Reshaping a minibinder for an MPN domain protein

The surface this 64-residue minibinder covers is a mostly helical patch, edged by a loop, on an MPN domain-containing protein from Candidatus Roizmanbacteria. All structures and outcomes here come from computer prediction, and none is measured in an assay.

Target sequence: MSIKNLPAFKRPREKIIEQGPHALNDTELLMILLRSGTSGHDVTHLAKSILPSGNISDIHHYSYKELLAKKGLGASGCATILAAREITMRLRMTSQQPSIENVDDLVQIVSHIRNKKKEYFIGIYLNARRQLIQTVTISIGSLNASIVHPREVFEPAIRLGAVNLALAHNHPSGDPQPSHPDILLTQRIARAGDVLGIALIDHIIVCERNYISLQEQNLFKI

Starting binder: MRYKDNTPEGRKEVKRLKKKLDKLMAQNSPKKEIFQVLFALGDYLSDEKWMKPLQRVEKNLKRR

The two are predicted to dock like this:
Amino acid sequence: MSIKNLPAFKRPREKIIEQGPHALNDTELLMILLRSGTSGHDVTHLAKSILPSGNISDIHHYSYKELLAKKGLGASGCATILAAREITMRLRMTSQQPSIENVDDLVQIVSHIRNKKKEYFIGIYLNARRQLIQTVTISIGSLNASIVHPREVFEPAIRLGAVNLALAHNHPSGDPQPSHPDILLTQRIARAGDVLGIALIDHIIVCERNYISLQEQNLFKI
Amino acid sequence: MRYKDNTPEGRKEVKRLKKKLDKLMAQNSPKKEIFQVLFALGDYLSDEKWMKPLQRVEKNLKRR
């Protein structure tokens, strides 16, 4: 394959128009924003220098001075990046996620697994205000909670900066009663959370039309 | 790819990490350093076996 015949649809601007924004990686999105940053430098190389991990999160902590120090990035490019970061922050505030206040809030977050025919084990990662950061699918198809290692639960919590955690899984049988291994796992996760400073606030078991909260049944201590 | 402690290489690494954990606790090292070693142990130990070093860390932190 020859790179000198790259078609127009591989260019970020054409790609976003023809295929939609989800078709682009973070570097490509940044290249669109920097469209006037080619004063003697390849915008591809500039975008990669701004995103060394290839992830847009790299811009989270840049100061104006740090951005300006990057070769090929003038004051206009720095302002563009800072403005994009601020717009993203304001959009997150406008679509503010409510705090998790009760079990029904957790059930709603995992409503999509209630009718699954395989067992899905979900980590629900929350900030200090108990607002949702992200869910992570810990396992699929494993019907025994005893094979979920506490490391698999807490590694994402550390990466995401979570300080509160909830667990959820479904029972395809329609019976939400926890197994003994479910209870033992929950107690182990709670103890590990106390040590790690990441509180387990609940573990819920959902079925299509009902659910159980292990916290409400006093099956582990907060 | 990480192996459980059912291989000679895995058992050797677990011994090394447990010794490192004990040293960090004896020195009252920062929690961050202790947790890094504890999580590294989690790559090798089953959840049941991992709870033992977690309990040791808990006791050490409570004494501070």
């Amino acid at each position: 394959m020859s790179i000198k015949n790259l078609p127009a649809f591989k260019r970020p601007r054409e790609k976003i128009i023809e295929q939609g924004p989800h078709a682009l990686n973070d570097t490509e999105l940044l290249m669109i924003l920097l469209r006037s940053g080619t004063s003697g430098h390849d915008v591809t190389h500039l975008a990669k220098s701004i995103l060394p991990s290839g992830n847009i999160s790299d811009i989270h902590h840049y100061s104006y001075k740090e951005l300006l120090a990057k070769k090929g990035l003038g004051a206009s490019g720095c302002a563009t990046i800072l403005a994009a970061r601020e717009i993203t922050m304001r959009l997150r505030m406008t679509s503010q996620q409510p705090s998790i206040e009760n079990v029904d809030d957790l059930v709603q977050i995992v409503s999509h697994i209630r009718n699954k025919k395989k067992e899905y084990f979900i980590g629900i990662y929350l900030n200090a205000r108990r607002q949702l950061i992200q869910t992570v699918t810990i396992s699929i198809g494993s019907l025994n909670a005893s094979i979920v290692h506490p490391r698999e639960v807490f590694e994402p919590a550390i990466r995401l900066g979570a300080v509160n955690l909830a667990l959820a899984h479904n029972h395809p049988s329609g019976d939400p009663q926890p197994s003994h291994p479910d209870i033992l796992l929950t107690q182990r996760i709670a103890r590990a959370g106390d040590v790690l400073g990441i509180a387990l606030i609940d573990h819920i078991i959902v079925c299509e039309r009902n659910y159980i909260s292990l916290q409400e049944q006093n099956l582990f201590k907060i | 790819m990480r192996y459980k402690d059912n291989t000679p290489e895995g058992r050797k690494e677990v011994k090394r990490l447990k010794k490192k954990l004990d040293k960090l606790m004896a020195q009252n090292s920062p929690k961050k350093e202790i947790f890094q070693v504890l999580f590294a142990l989690g790559d090798y130990l089953s959840d049941e076996k991992w709870m033992k070093p977690l309990q040791r860390v808990e006791k050490n932190l409570k004494r501070r």

The patch includes the target's loop residue H149, one helical stretch with P150, R151, F154, E155 and I158, and another with R188, R191, A192, V195 and L196. Residues numbered 64 or below belong to the binder, and higher ones to the target. Each variant is built on and compared with the reference, the best design so far. At first that is the starting binder, whose position on the target is too uncertain to assign contacts.

Is L54->F, an aromatic replacement in the binder's third helix, predicted to bind less well than the reference?

Result: Yes, less well. The variant has no reliable placement either, so contacts cannot explain the drop.

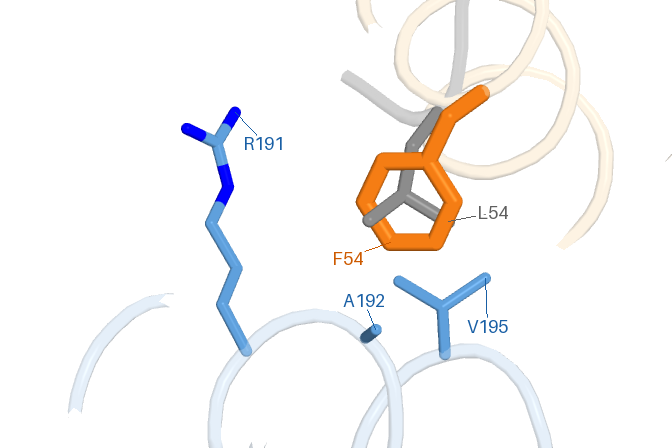
L54->F near target R191, A192 and V195, with the old side chain gray, the new one orange and target residues blue. These views use one predicted model apiece and draw its polar contacts as dashes; a bond that most other predictions lack is treated as absent in the text.

Would F35->M + G42->L + M51->L, spanning the second and third helices, be expected to bind weaker or stronger?

Result: Weaker, most likely. The binding position stays uncertain, and the three replacements cannot be judged separately.

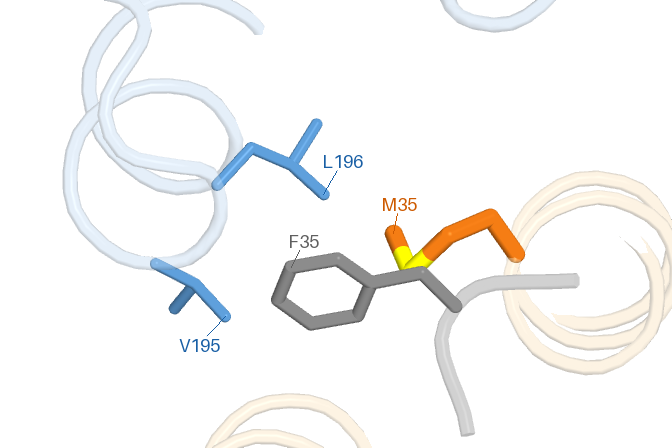
F35->M near target V195 and L196.

Would L54->Y, which brings a ring and a hydroxyl to the third helix, count as affinity-maturing?

Result: No, it erodes predicted affinity. Both aromatics tried here fare worse than leucine, which may reflect their bulk, though no dependable structure shows this.

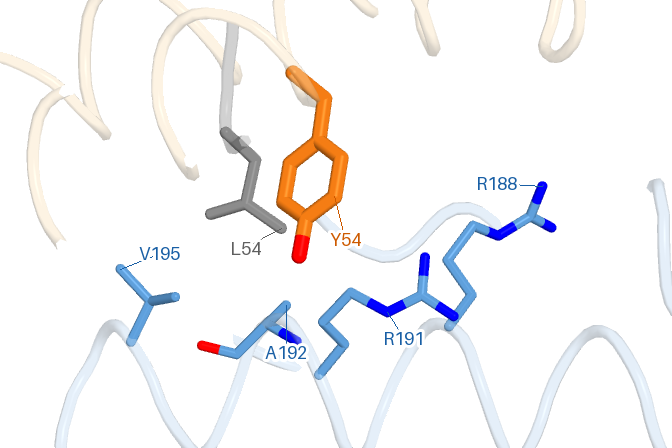
L54->Y near target R188, R191, A192 and V195.

Would W50->Y, a smaller aromatic in the third helix, hurt the binder's grip?

Result: Yes, it is predicted to weaken binding. The placement remains unresolved and offers no reason.

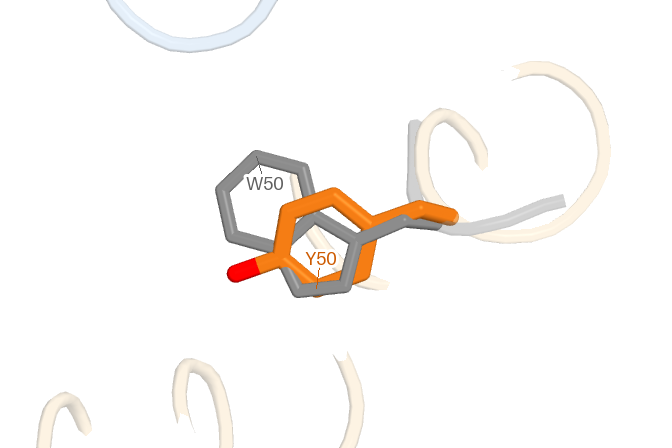
W50->Y, with the old binder laid onto the new pose and no target residue close enough to draw.

Does F35->Y + E58->L + L61->V, with one replacement in the second helix and two in the third, bind more tightly or more loosely?

Result: More loosely, by prediction. There are again no trustworthy contacts to interpret, and the starting binder remains the reference.

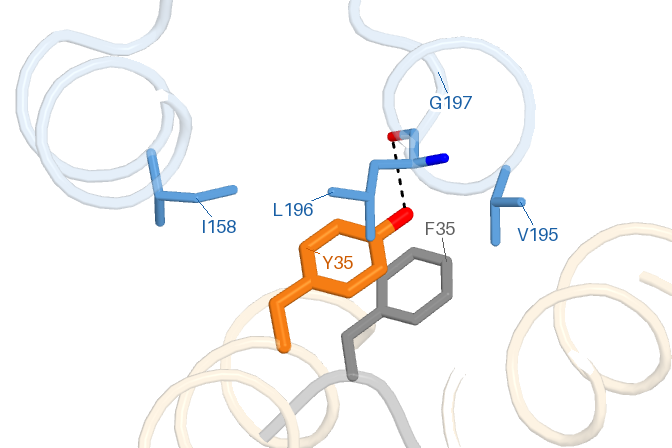
F35->Y near target I158, V195, L196 and G197.

Is D47->A, which removes a negative charge early in the third helix, predicted to bind less well?

Result: No, it binds far better in the prediction and becomes the reference. The binder now settles into a defined position, with A47 against the target's H149. A small nonpolar side chain plausibly fits where aspartate would have to bury its charge, and alanine also favors helix formation.

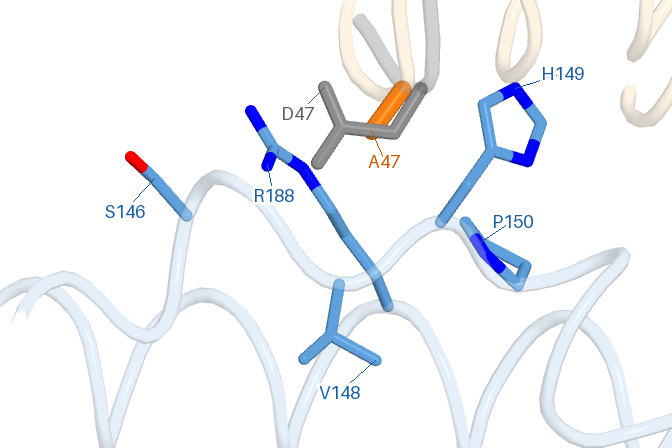
D47->A near target S146, V148, H149, P150 and R188.

F35, in the second helix, rests on the target's L196. Would F35->L be expected to bind weaker or stronger?

Result: Much weaker, most likely. L35 still touches L196, but the binder's F39 no longer does. The phenylalanine ring may fill this hydrophobic corner and support its neighbors in a way leucine cannot.

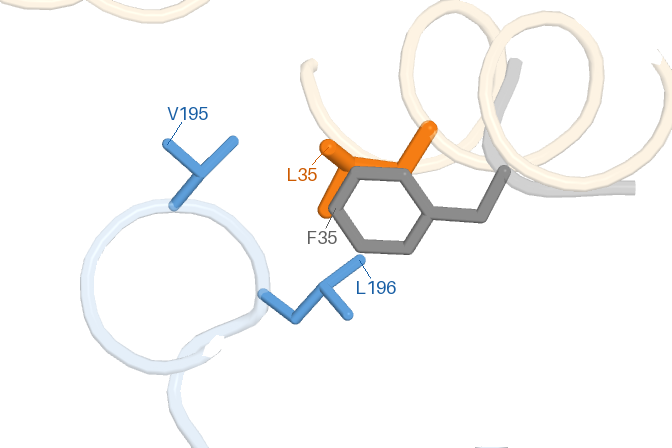
F35->L near target V195 and L196.

E58, in the third helix, forms a salt bridge with the target's R191 and touches V195, but lies near the similarly charged D194. Would E58->D count as affinity-maturing?

Result: Yes, predicted affinity improves, and the replacement is kept. D58 stays against V195 while losing both the salt bridge and the close approach to D194. Relief from repulsion may outweigh the lost ion pair.

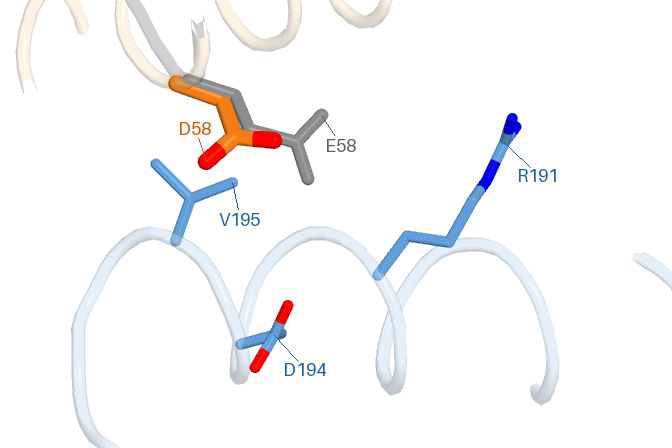
E58->D near target R191, D194 and V195.

K32, in the second helix, makes no lasting contact with the target. Would K32->P hurt the grip?

Result: No, predicted binding holds about steady, and the reference stays. P32 also keeps clear of the target, and proline is often tolerated near the start of a helix. The binder's D58 comes near D194 again without evident cost, so the repulsion explanation remains tentative.

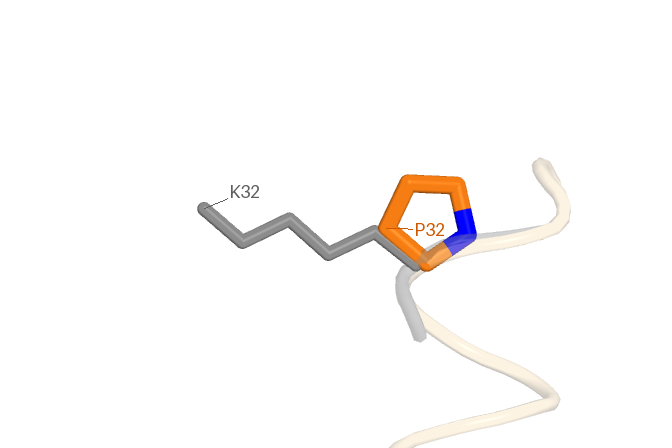
K32->P, with no target residue close enough to draw.

M1, at the binder's loop-like tip, has no consistent target partner. Does M1->S bind more tightly or more loosely?

Result: Neither; it is predicted to bind about as well and is not kept. S1 finds no stable partner either, which probably explains the indifference.

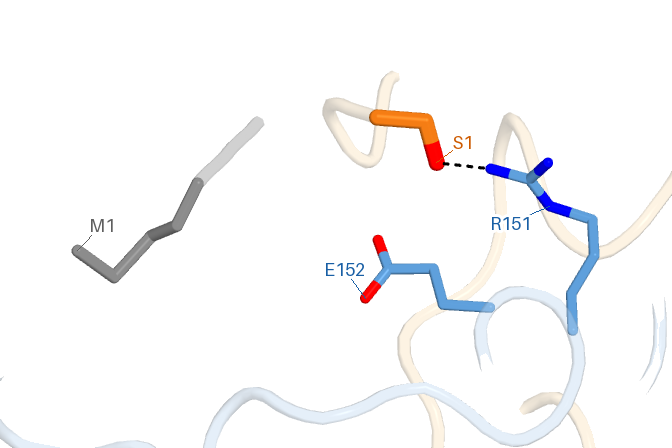
M1->S near target R151 and E152, with the old binder laid onto the new pose.

F35 touches the target's L196, while F39, in the same helix, lies against F154, E155, I158 and L196 and makes a backbone hydrogen bond to R151. W50 covers H149, P150 and A192. Is F35->M + F39->R + W50->N predicted to bind less well?

Result: Yes, far less well, and the defined placement is lost. Removing three aromatics, two of them for polar side chains, likely strips away much of the hydrophobic contact. No single replacement can be blamed.

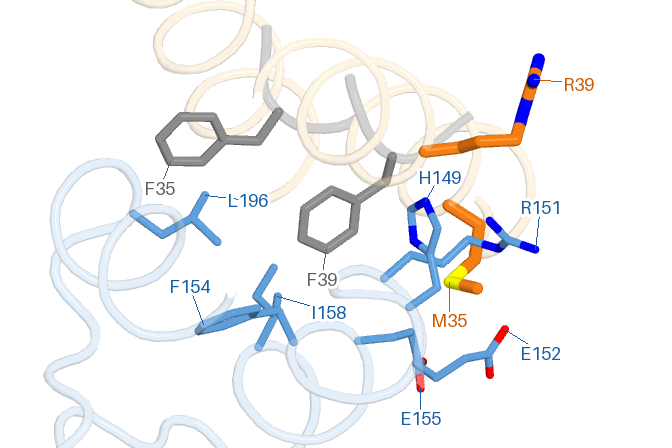
F39->R and F35->M near target H149, R151, F154, E155, I158 and L196.

Besides F39 and its contacts, the second helix carries D43, which lies against the target's R151 and forms a salt bridge with it. Q55, in the third helix, has no regular partner. Would F39->L + D43->K + Q55->D be expected to bind weaker or stronger?

Result: Stronger, most likely, and all three replacements carry forward. L39 keeps the backbone bond to R151 but gives up the side-chain packing, and K43 lies against R151 despite their like charges. D55 gains a salt bridge to R191, D58 forms one too, L54 meets R191, and G42 makes a backbone hydrogen bond to H149. Closer engagement of R191 and H149 may outweigh the losses, but no replacement is tested alone.

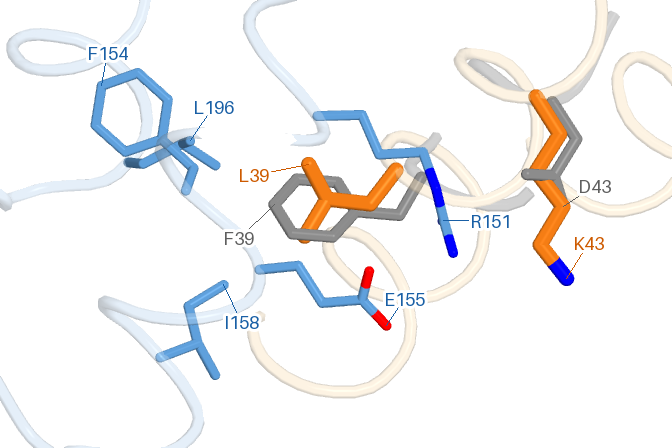
F39->L and D43->K near target R151, F154, E155, I158 and L196.

F35 still meets the target's L196, G42 bonds to H149 through the backbone, and W50 covers H149, P150 and A192. Would F35->L + G42->E + W50->E count as affinity-maturing?

Result: No, predicted affinity falls sharply and the binding position becomes uncertain. F35->L is already costly alone in an earlier reference. The glutamates may add to the damage by crowding H149 and putting charge on a nonpolar surface.

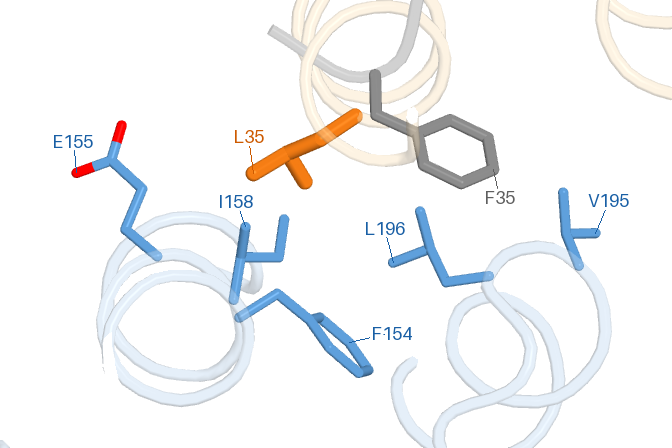
F35->L near target F154, E155, I158, V195 and L196.

S46, in the loop between the second and third helices, only grazes the target's H149. Would S46->T hurt the grip?

Result: No, modelled binding holds about steady, and serine stays. T46 brushes H149 just as lightly, so its extra methyl group seems to matter little.

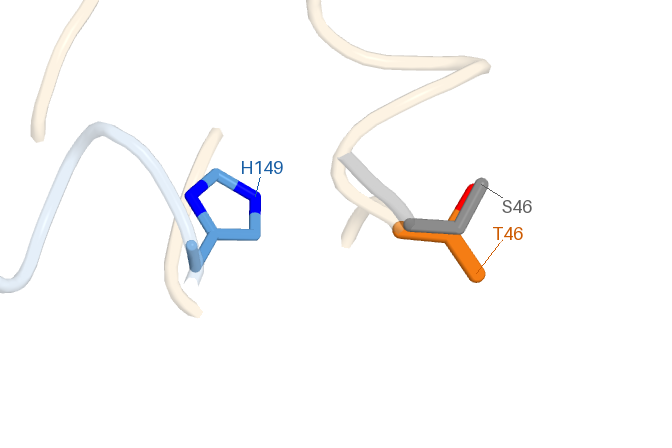
S46->T near target H149.

L39 makes its backbone bond to the target's R151, while E48 and V57, in the third helix, skim R188 and V195 respectively. Does L39->K + E48->I + V57->F bind more tightly or more loosely?

Result: Far more loosely, by prediction, with no dependable placement. Lysine may be unwelcome beside R151 and the nearby hydrophobic residues, as arginine may be at this position, but both appear only alongside other replacements.

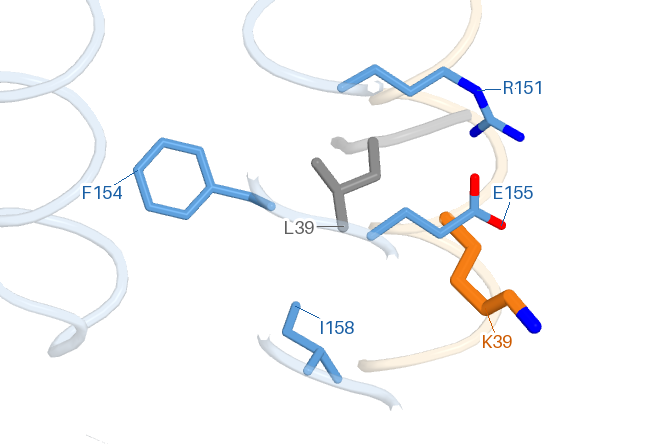
L39->K near target R151, F154, E155 and I158, with the variant laid onto the earlier design's pose.

The best design overall carries F39->L + D43->K + D47->A + Q55->D + E58->D. It has a confidently modelled interface and is predicted to bind far better than the starting binder.

Final binder: MRYKDNTPEGRKEVKRLKKKLDKLMAQNSPKKEIFQVLLALGKYLSAEKWMKPLDRVDKNLKRR

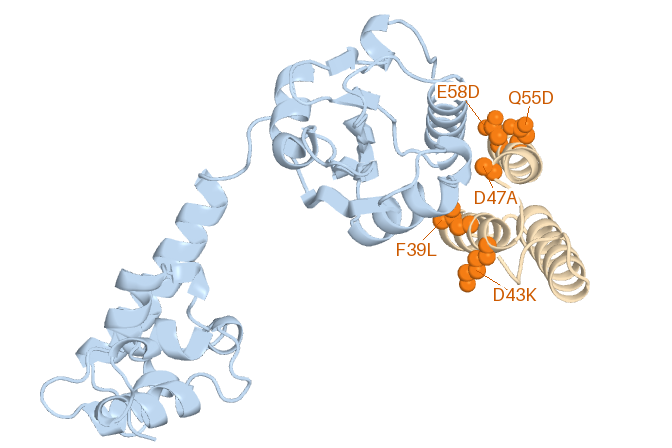
The final complex, with the target pale blue, the binder pale orange and side chains that differ from the start as orange spheres.

What does this target want from a binder? The predictions favor a close approach to its H149, with a small, uncharged alanine at binder position 47 and backbone hydrogen bonds from G42 and L45. They favor nonpolar cover next door: phenylalanine at 35 on L196, tryptophan at 50 over H149, P150 and A192, and leucine at 54 on R191, A192 and V195. M51 lies along R188 and R191, and aspartates at 55 and 58 answer R191's positive charge. L39 and K43 meet R151, though their individual value is unknown, and positions 1, 32 and 46 tolerate the replacements tried.

The predictions most clearly disfavor aspartate at 47 and leucine at 35. With less certainty, they argue against aromatics at 54, replacing W50, enlarging G42 and placing a positive charge at 39.